Interviewer: An isoleucine on a target strand, ringed by nanobody side chains, marks this site on a DUF5655 domain-containing protein from Sphaerochaeta.

The target is: MEADDFFSGYPQAKNLFEEIMYKISYLGAIRLEISKSQISLIGQSTFAYFWIPSRYLKGKSVAPLVLSIPLSYHDETVPWKEVTKIQEHWFMHHLEIWEKTSFTNSVLSVLATAFTGGKPIEK

The starting nanobody, numbered sequentially along its chain, is: QVQLVESGGGLVQAGDSLRLSCAASGRTFSIYAMGWFRQAPGKERERVASIILGSGSTDYADSVKGRFTISRDNAKRTLYLQMNTLKPEDTAVYYCAAYSFSQRKYWGQGTQVTVSS

Computed backbone of the complex, before any changes:
Amino acid sequence: MEADDFFSGYPQAKNLFEEIMYKISYLGAIRLEISKSQISLIGQSTFAYFWIPSRYLKGKSVAPLVLSIPLSYHDETVPWKEVTKIQEHWFMHHLEIWEKTSFTNSVLSVLATAFTGGKPIEK
Amino acid sequence: QVQLVESGGGLVQAGDSLRLSCAASGRTFSIYAMGWFRQAPGKERERVASIILGSGSTDYADSVKGRFTISRDNAKRTLYLQMNTLKPEDTAVYYCAAYSFSQRKYWGQGTQVTVSS
């Protein structure tokens, strides 16, 4: 499945996804793995996921796109919608992406950390 | 949209082994992690073991580490819990859980494990 197929009928989600991919392109090579339900971003390992809430949640206003990031710690620098502890050192973080301004410097910093295997990047 | 059905519980003696199974059906492609929880009478539900489906990484509560093993058969969409050297303290209802990217957490109905001394 290609990215165009995944976003078919969801142009706002596609625009937001393209914006964040541009903003994180500096991290290095990122491979996409696209399934029916999500896009996985893969560096050395999978470090982030995108999914479209309106595909699963009907009725009320929902975010166009959700970013989910697994980290070895509970991040408190981003106002996550939800953080779910799965293992002692494995936390899934979910952020609703309503608009391009949702991609704050804190969000980009967390993505960079996840890309490097869950260790903070300090520069 | 995901159904989980546990089986394999029962009454056993201390020191015995049991293997629990959890069959998953429905829209399982969105599941990124699964686990086993247990709840003894009068206690809160506690995590026993978990597995990250992408990496296969496993984690265990300290009380079961070395005795219990979580595993998954991807082809059969079945989660297992091998429980060895069972103790009376392991007596509980055991629940299978699944975590979805849609932010839904799914639970099975539970299976009773009773360990007599």

What kind of evidence do we have?

Designer: Every structure and binding effect here is predicted, not measured.

Interviewer: The first design is I52Y+S57T, in CDR2. Binder I52 rests against target I86, Q87 and W90, and binder S57 hydrogen-bonds to that glutamine. What happens?

Designer: The modelled interaction gets much weaker, with no reliable placement for the nanobody. Added bulk may crowd the strand, but neither edit is isolated. The start remains the incumbent, the design we build on.

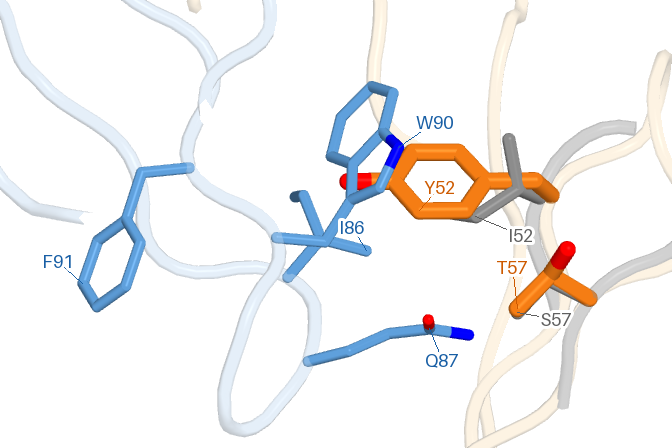
I52Y+S57T laid onto the earlier pose, with old side chains gray, new ones orange, and target I86, Q87 and W90 blue. Throughout, dashed lines are the polar contacts of just the one model drawn; the description keeps to bonds found in a majority of the models.

Interviewer: And F101W+Q103G, in CDR3? Binder F101 sits among target Q38, Y49, W51 and S68, while binder Q103 meets target W51 and H94.

Designer: Far weaker in the model. The tryptophan keeps those neighbours, reaches target M92 and hydrogen-bonds to target Q38 and W51, while the glycine only grazes target E82. Losing the glutamine's packing or loosening the loop could outweigh the additions.

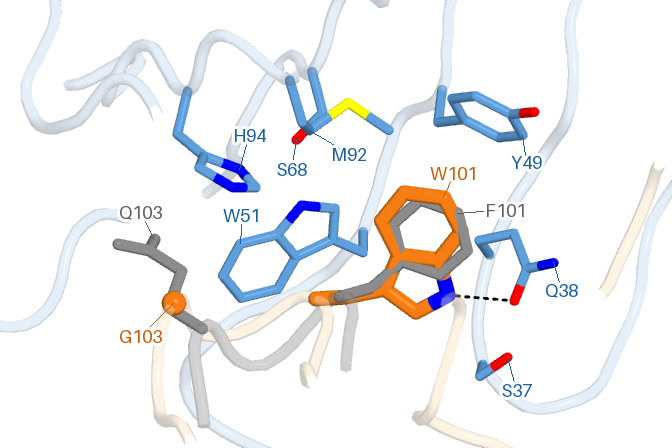
F101W+Q103G with target Q38, Y49, W51, M92 and H94.

Interviewer: What about F101Y alone, in that same aromatic pocket?

Designer: The modelled interaction weakens sharply, and no dependable pose emerges. The pocket may have no room or partner for the added hydroxyl.

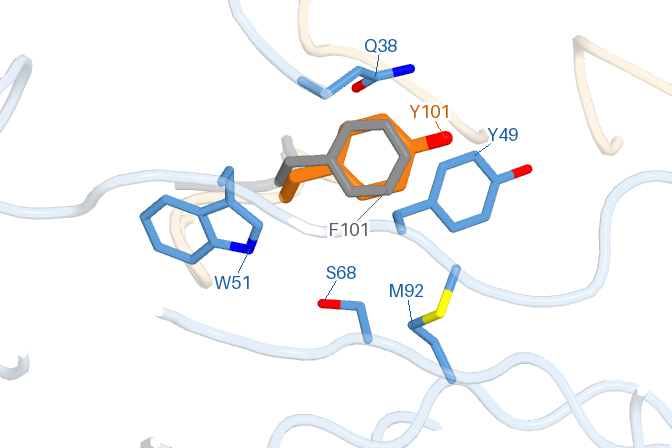
F101Y among target Q38, Y49, W51 and S68.

Interviewer: In CDR1, binder F29 leans on target loop residues K36 and S37. What does F29D do?

Designer: It makes the modelled interaction stronger, and this design becomes the incumbent. The aspartate hydrogen-bonds to the side chain and backbone of target S37, and its own backbone bonds to target Q38. This polar loop seems to suit a hydrogen-bond acceptor better than a greasy ring.

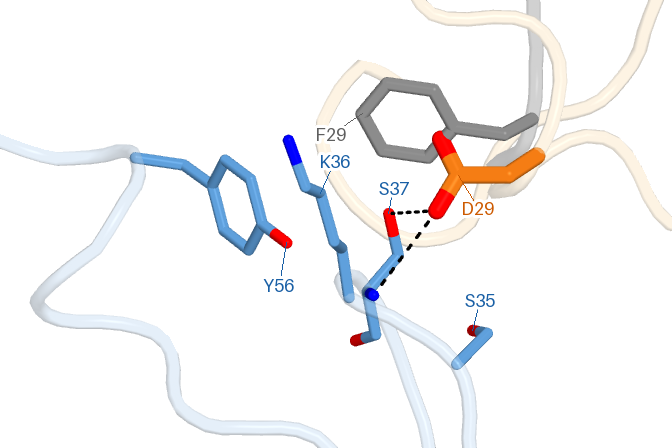
F29D beside target S35, K36 and S37.

Interviewer: Binder D59, in CDR2, touches target Q87 and bonds to the backbone of target E88. How does D59R fare?

Designer: The predicted interaction is much weaker. The arginine lies against target Q87 and W90 and bonds to the backbone of target H89. The pose shifts, and although contacts appear elsewhere, binder D29 loses its bonds to target S37. The longer, oppositely charged side chain may push the whole interface out of register.

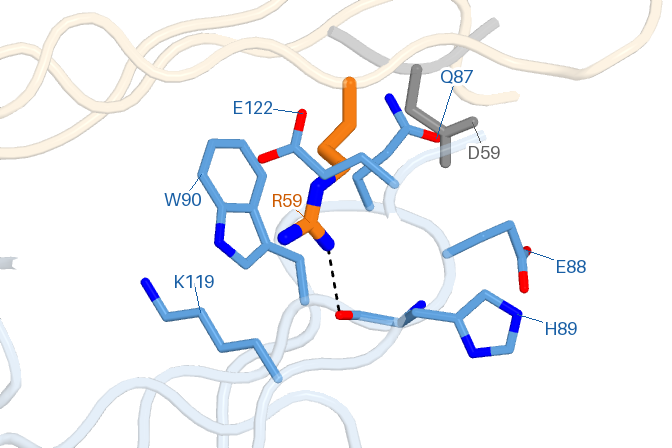
D59R near target Q87, E88, H89 and W90.

Interviewer: Next comes I52W+R104N. Binder I52 contacts target I86, Q87 and W90, while binder R104, in CDR3, has no steady partner. What is the prediction?

Designer: The modelled interaction gets far weaker, with no trustworthy pose. Crowding by the bulky tryptophan is plausible, though R104N could contribute.

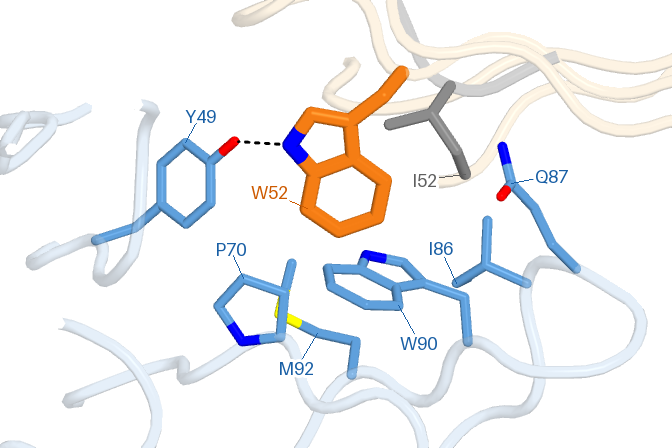
I52W with target Y49, I86, Q87 and W90.

Interviewer: Suppose D29S replaces the aspartate that bonds to target S37 and Q38?

Designer: Then the modelled interaction gets weaker, so the aspartate stays. Serine still bonds to target S37, but the link to target Q38 goes. A carboxylate probably engages this loop more fully than a short, neutral hydroxyl.

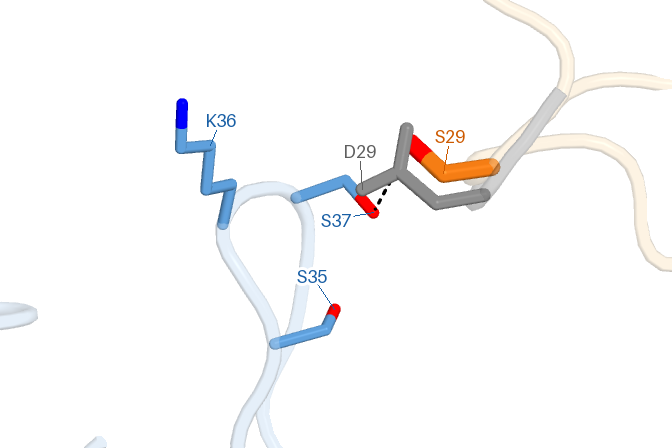
D29S beside target S35, K36 and S37.

Interviewer: Consider T58S+D59Y, in CDR2. Binder T58 only brushes target Q87, and binder D59 holds the backbone of target E88.

Designer: The interaction comes out weaker in the model. The serine remains marginal, while the tyrosine lies along target Q87 and E88 and makes a backbone bond to the former. Binder R47 gains a bond to the backbone of target I86, but these may not replace the aspartate's lost bond.

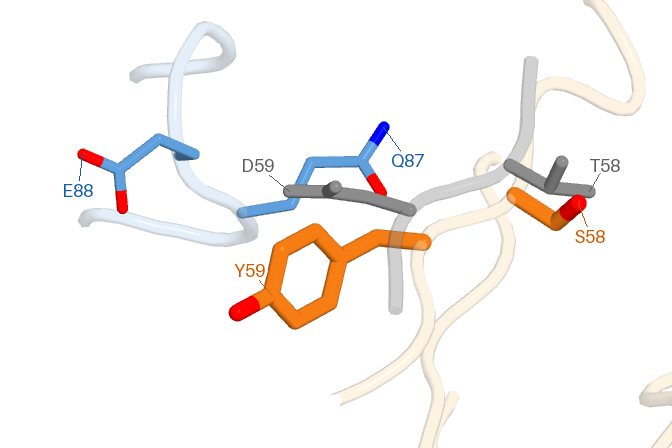
T58S+D59Y with target Q87 and E88.

Interviewer: Binder Y32, in CDR1, covers target I86, W90 and M92. What comes of Y32L?

Designer: A much weaker modelled interaction. Leucine retains target W90 and M92 but misses I86, and binder S50 loses its bond to that isoleucine's backbone. A broad ring likely spans this hydrophobic patch better than a shorter, branched side chain.

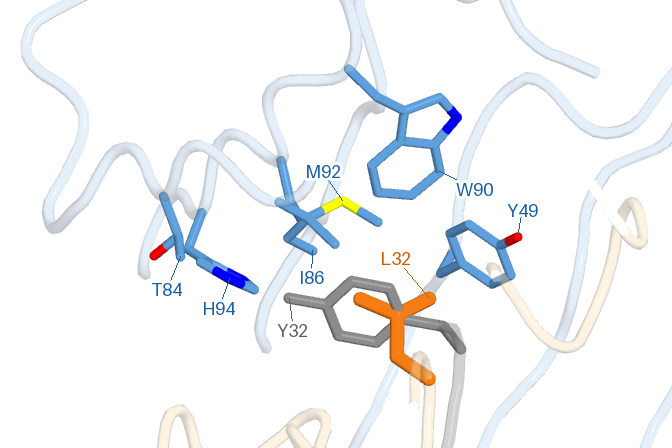
Y32L against target I86, W90 and M92.

Interviewer: And S30P+S50T? Binder S30, in CDR1, skims target S37 and Q38. Binder S50, in CDR2, bonds to target Q87 and the backbone of target I86.

Designer: The modelled interaction is about unchanged, so the incumbent stays. Threonine preserves the serine's bonds. Proline settles against target S37 and Y56, but binder D29 loses its bonds to target S37, so gains and losses may cancel.

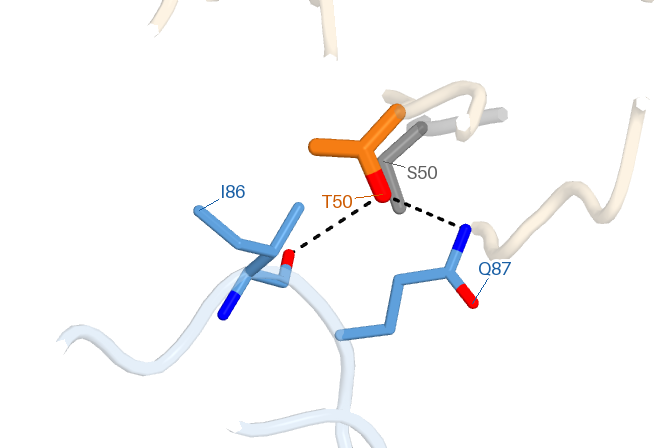
S50T beside target I86 and Q87.

Interviewer: I52L+D59S changes the isoleucine on target I86, Q87 and W90, and the aspartate bonded to target E88. The result?

Designer: Weaker, by prediction. Leucine keeps the same neighbours, while serine touches target Q87 without the bond to E88. Arginine and tyrosine at binder position 59 also drop that bond, which suggests it matters, although leucine's shape could also cost something.

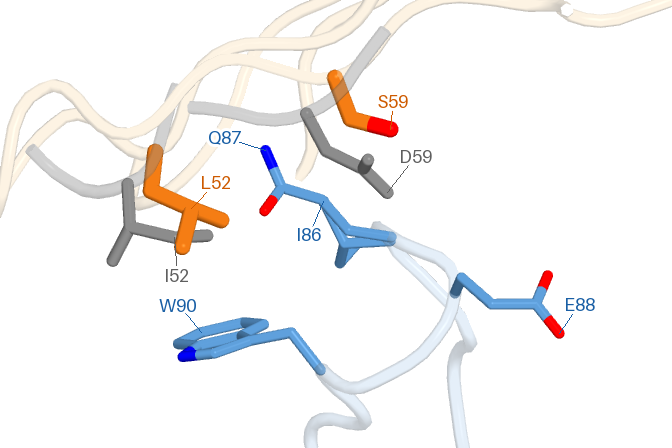
I52L+D59S with target I86, Q87, E88 and W90.

Interviewer: What of S50Q+R104N? The binder's serine bonds to target I86 and Q87, and its arginine has no lasting contact.

Designer: The modelled interaction gets far weaker, and the pose is uncertain. Glutamine may be too long for a position so close to the strand, but its effect cannot be separated from R104N.

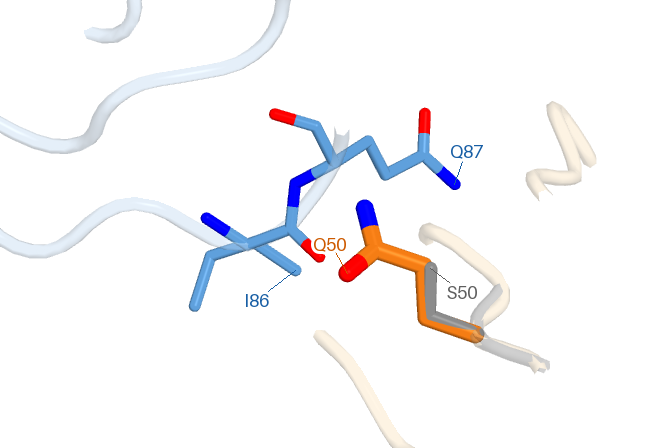
S50Q laid onto the earlier pose, beside target I86 and Q87.

Interviewer: F101Y comes up again, now with F29D in place. The phenylalanine still sits among target Q38, Y49, W51 and S68. How does it go?

Designer: Again the modelled interaction is much weaker, without a credible pose. The same result in both backgrounds supports the idea that this pocket cannot accommodate the hydroxyl.

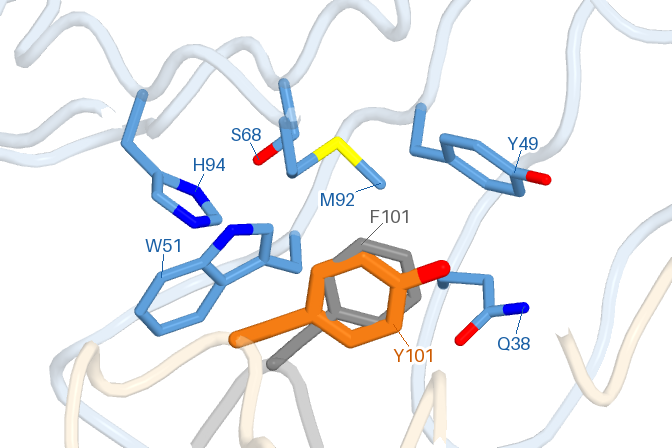
F101Y with target Q38, Y49, W51, S68 and H94.

Interviewer: How about S30R, where the binder's serine makes only glancing contact with target S37 and Q38?

Designer: That weakens the modelled interaction. Arginine reaches target S37, W51 and Y56, but binder D29 loses its bond to the backbone of target S37, and binder S102 leaves target Y56. The long side chain seems to gain contacts at its neighbours' expense.

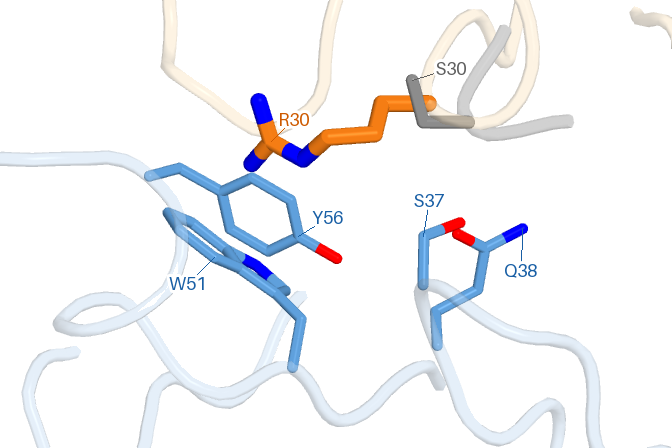
S30R near target S37, Q38, W51 and Y56.

Interviewer: And S50V alone, at the serine bonded to target I86 and Q87?

Designer: The modelled interaction becomes much weaker, with no settled pose. Valine resembles the threonine tolerated earlier but has a methyl in place of the hydroxyl, so a small hydrogen-bonding side chain is probably what this position needs.

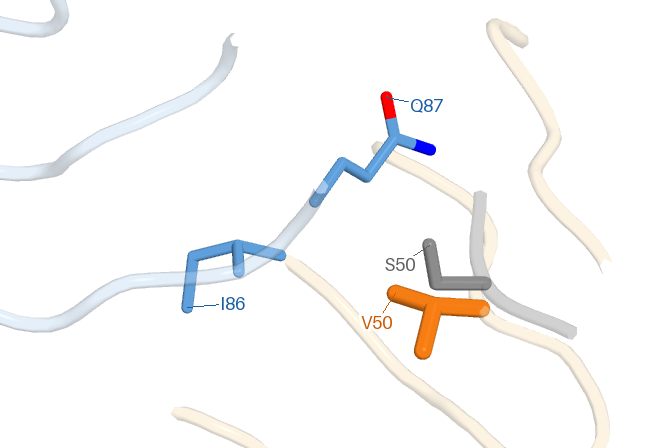
S50V beside target I86 and Q87.

Interviewer: Next is A33G+I52W. Binder A33, in CDR1, touches target I86, and binder I52 meets target I86, Q87 and W90.

Designer: The predicted interaction is far weaker, and the nanobody cannot be placed reliably. Any room freed by glycine apparently fails to accommodate tryptophan. Each design with an aromatic at binder position 52 fares badly, though always alongside another edit.

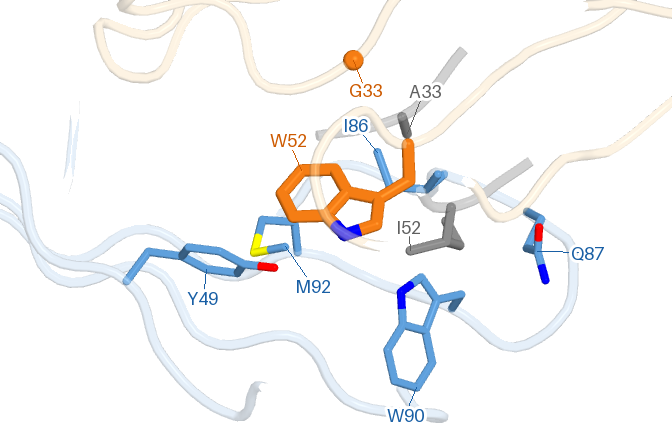
A33G+I52W with target Y49, I86, Q87 and W90.

Interviewer: Y32F removes the hydroxyl from the ring over target I86, W90 and M92. What follows?

Designer: The modelled interaction gets weaker, though less so than with leucine. Phenylalanine touches the same residues, so the contacts do not explain the loss.

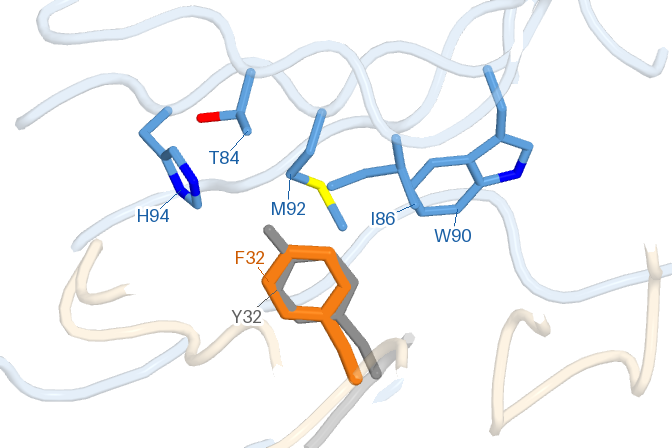
Y32F against target I86, W90 and M92.

Interviewer: And G54S+Q103T? In the incumbent, neither binder G54 in CDR2 nor binder Q103 in CDR3 has a steady target contact, although the glutamine does in the starting design.

Designer: The modelled interaction gets stronger, and both edits are kept. The serine hydrogen-bonds to target Y49, and the threonine nestles against target W51, E82 and H94. Small polar side chains may fill these gaps without crowding, but neither edit can take the credit alone.

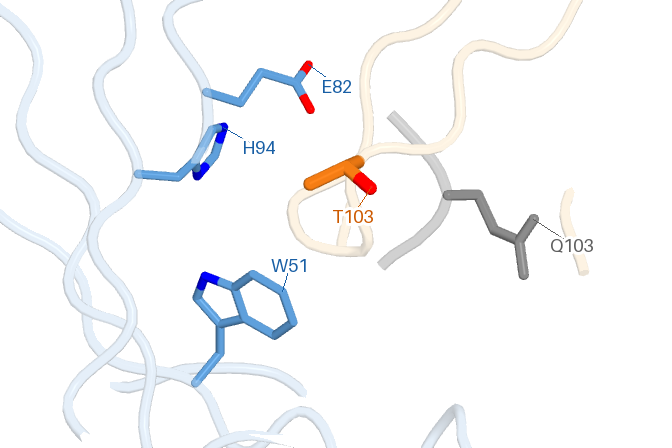
Q103T with target W51, E82 and H94, the old binder laid onto the new pose.

Interviewer: Which design is best overall?

Designer: F29D+G54S+Q103T, with a confidently predicted interface and a modelled interaction much stronger than at the start.

Its sequence is: QVQLVESGGGLVQAGDSLRLSCAASGRTDSIYAMGWFRQAPGKERERVASIILSSGSTDYADSVKGRFTISRDNAKRTLYLQMNTLKPEDTAVYYCAAYSFSTRKYWGQGTQVTVSS

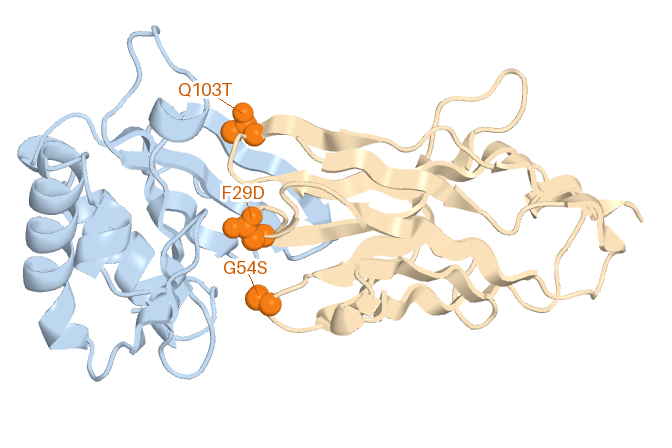
The final complex, target pale blue and binder pale orange, with the side chains from F29D+G54S+Q103T as orange spheres.

Interviewer: So what does this target want from a binder?

Designer: The predictions favor phenylalanine at binder position 101, in the pocket by target Y49 and W51, and tyrosine at 32, over target I86, W90 and M92. Along target I86 to E88, they favor a binder with a small hydroxyl side chain at 50, isoleucine at 52 and aspartate at 59. The loop around target S37 prefers aspartate at binder position 29, and binder S54 and T103 are favored as a pair.

They argue against tyrosine at binder position 101, leucine at 32, valine at 50, arginine at 30 or 59, and probably aromatics at 52. Extra contacts bring no predicted gain here when they displace the hydrogen bonds already in place.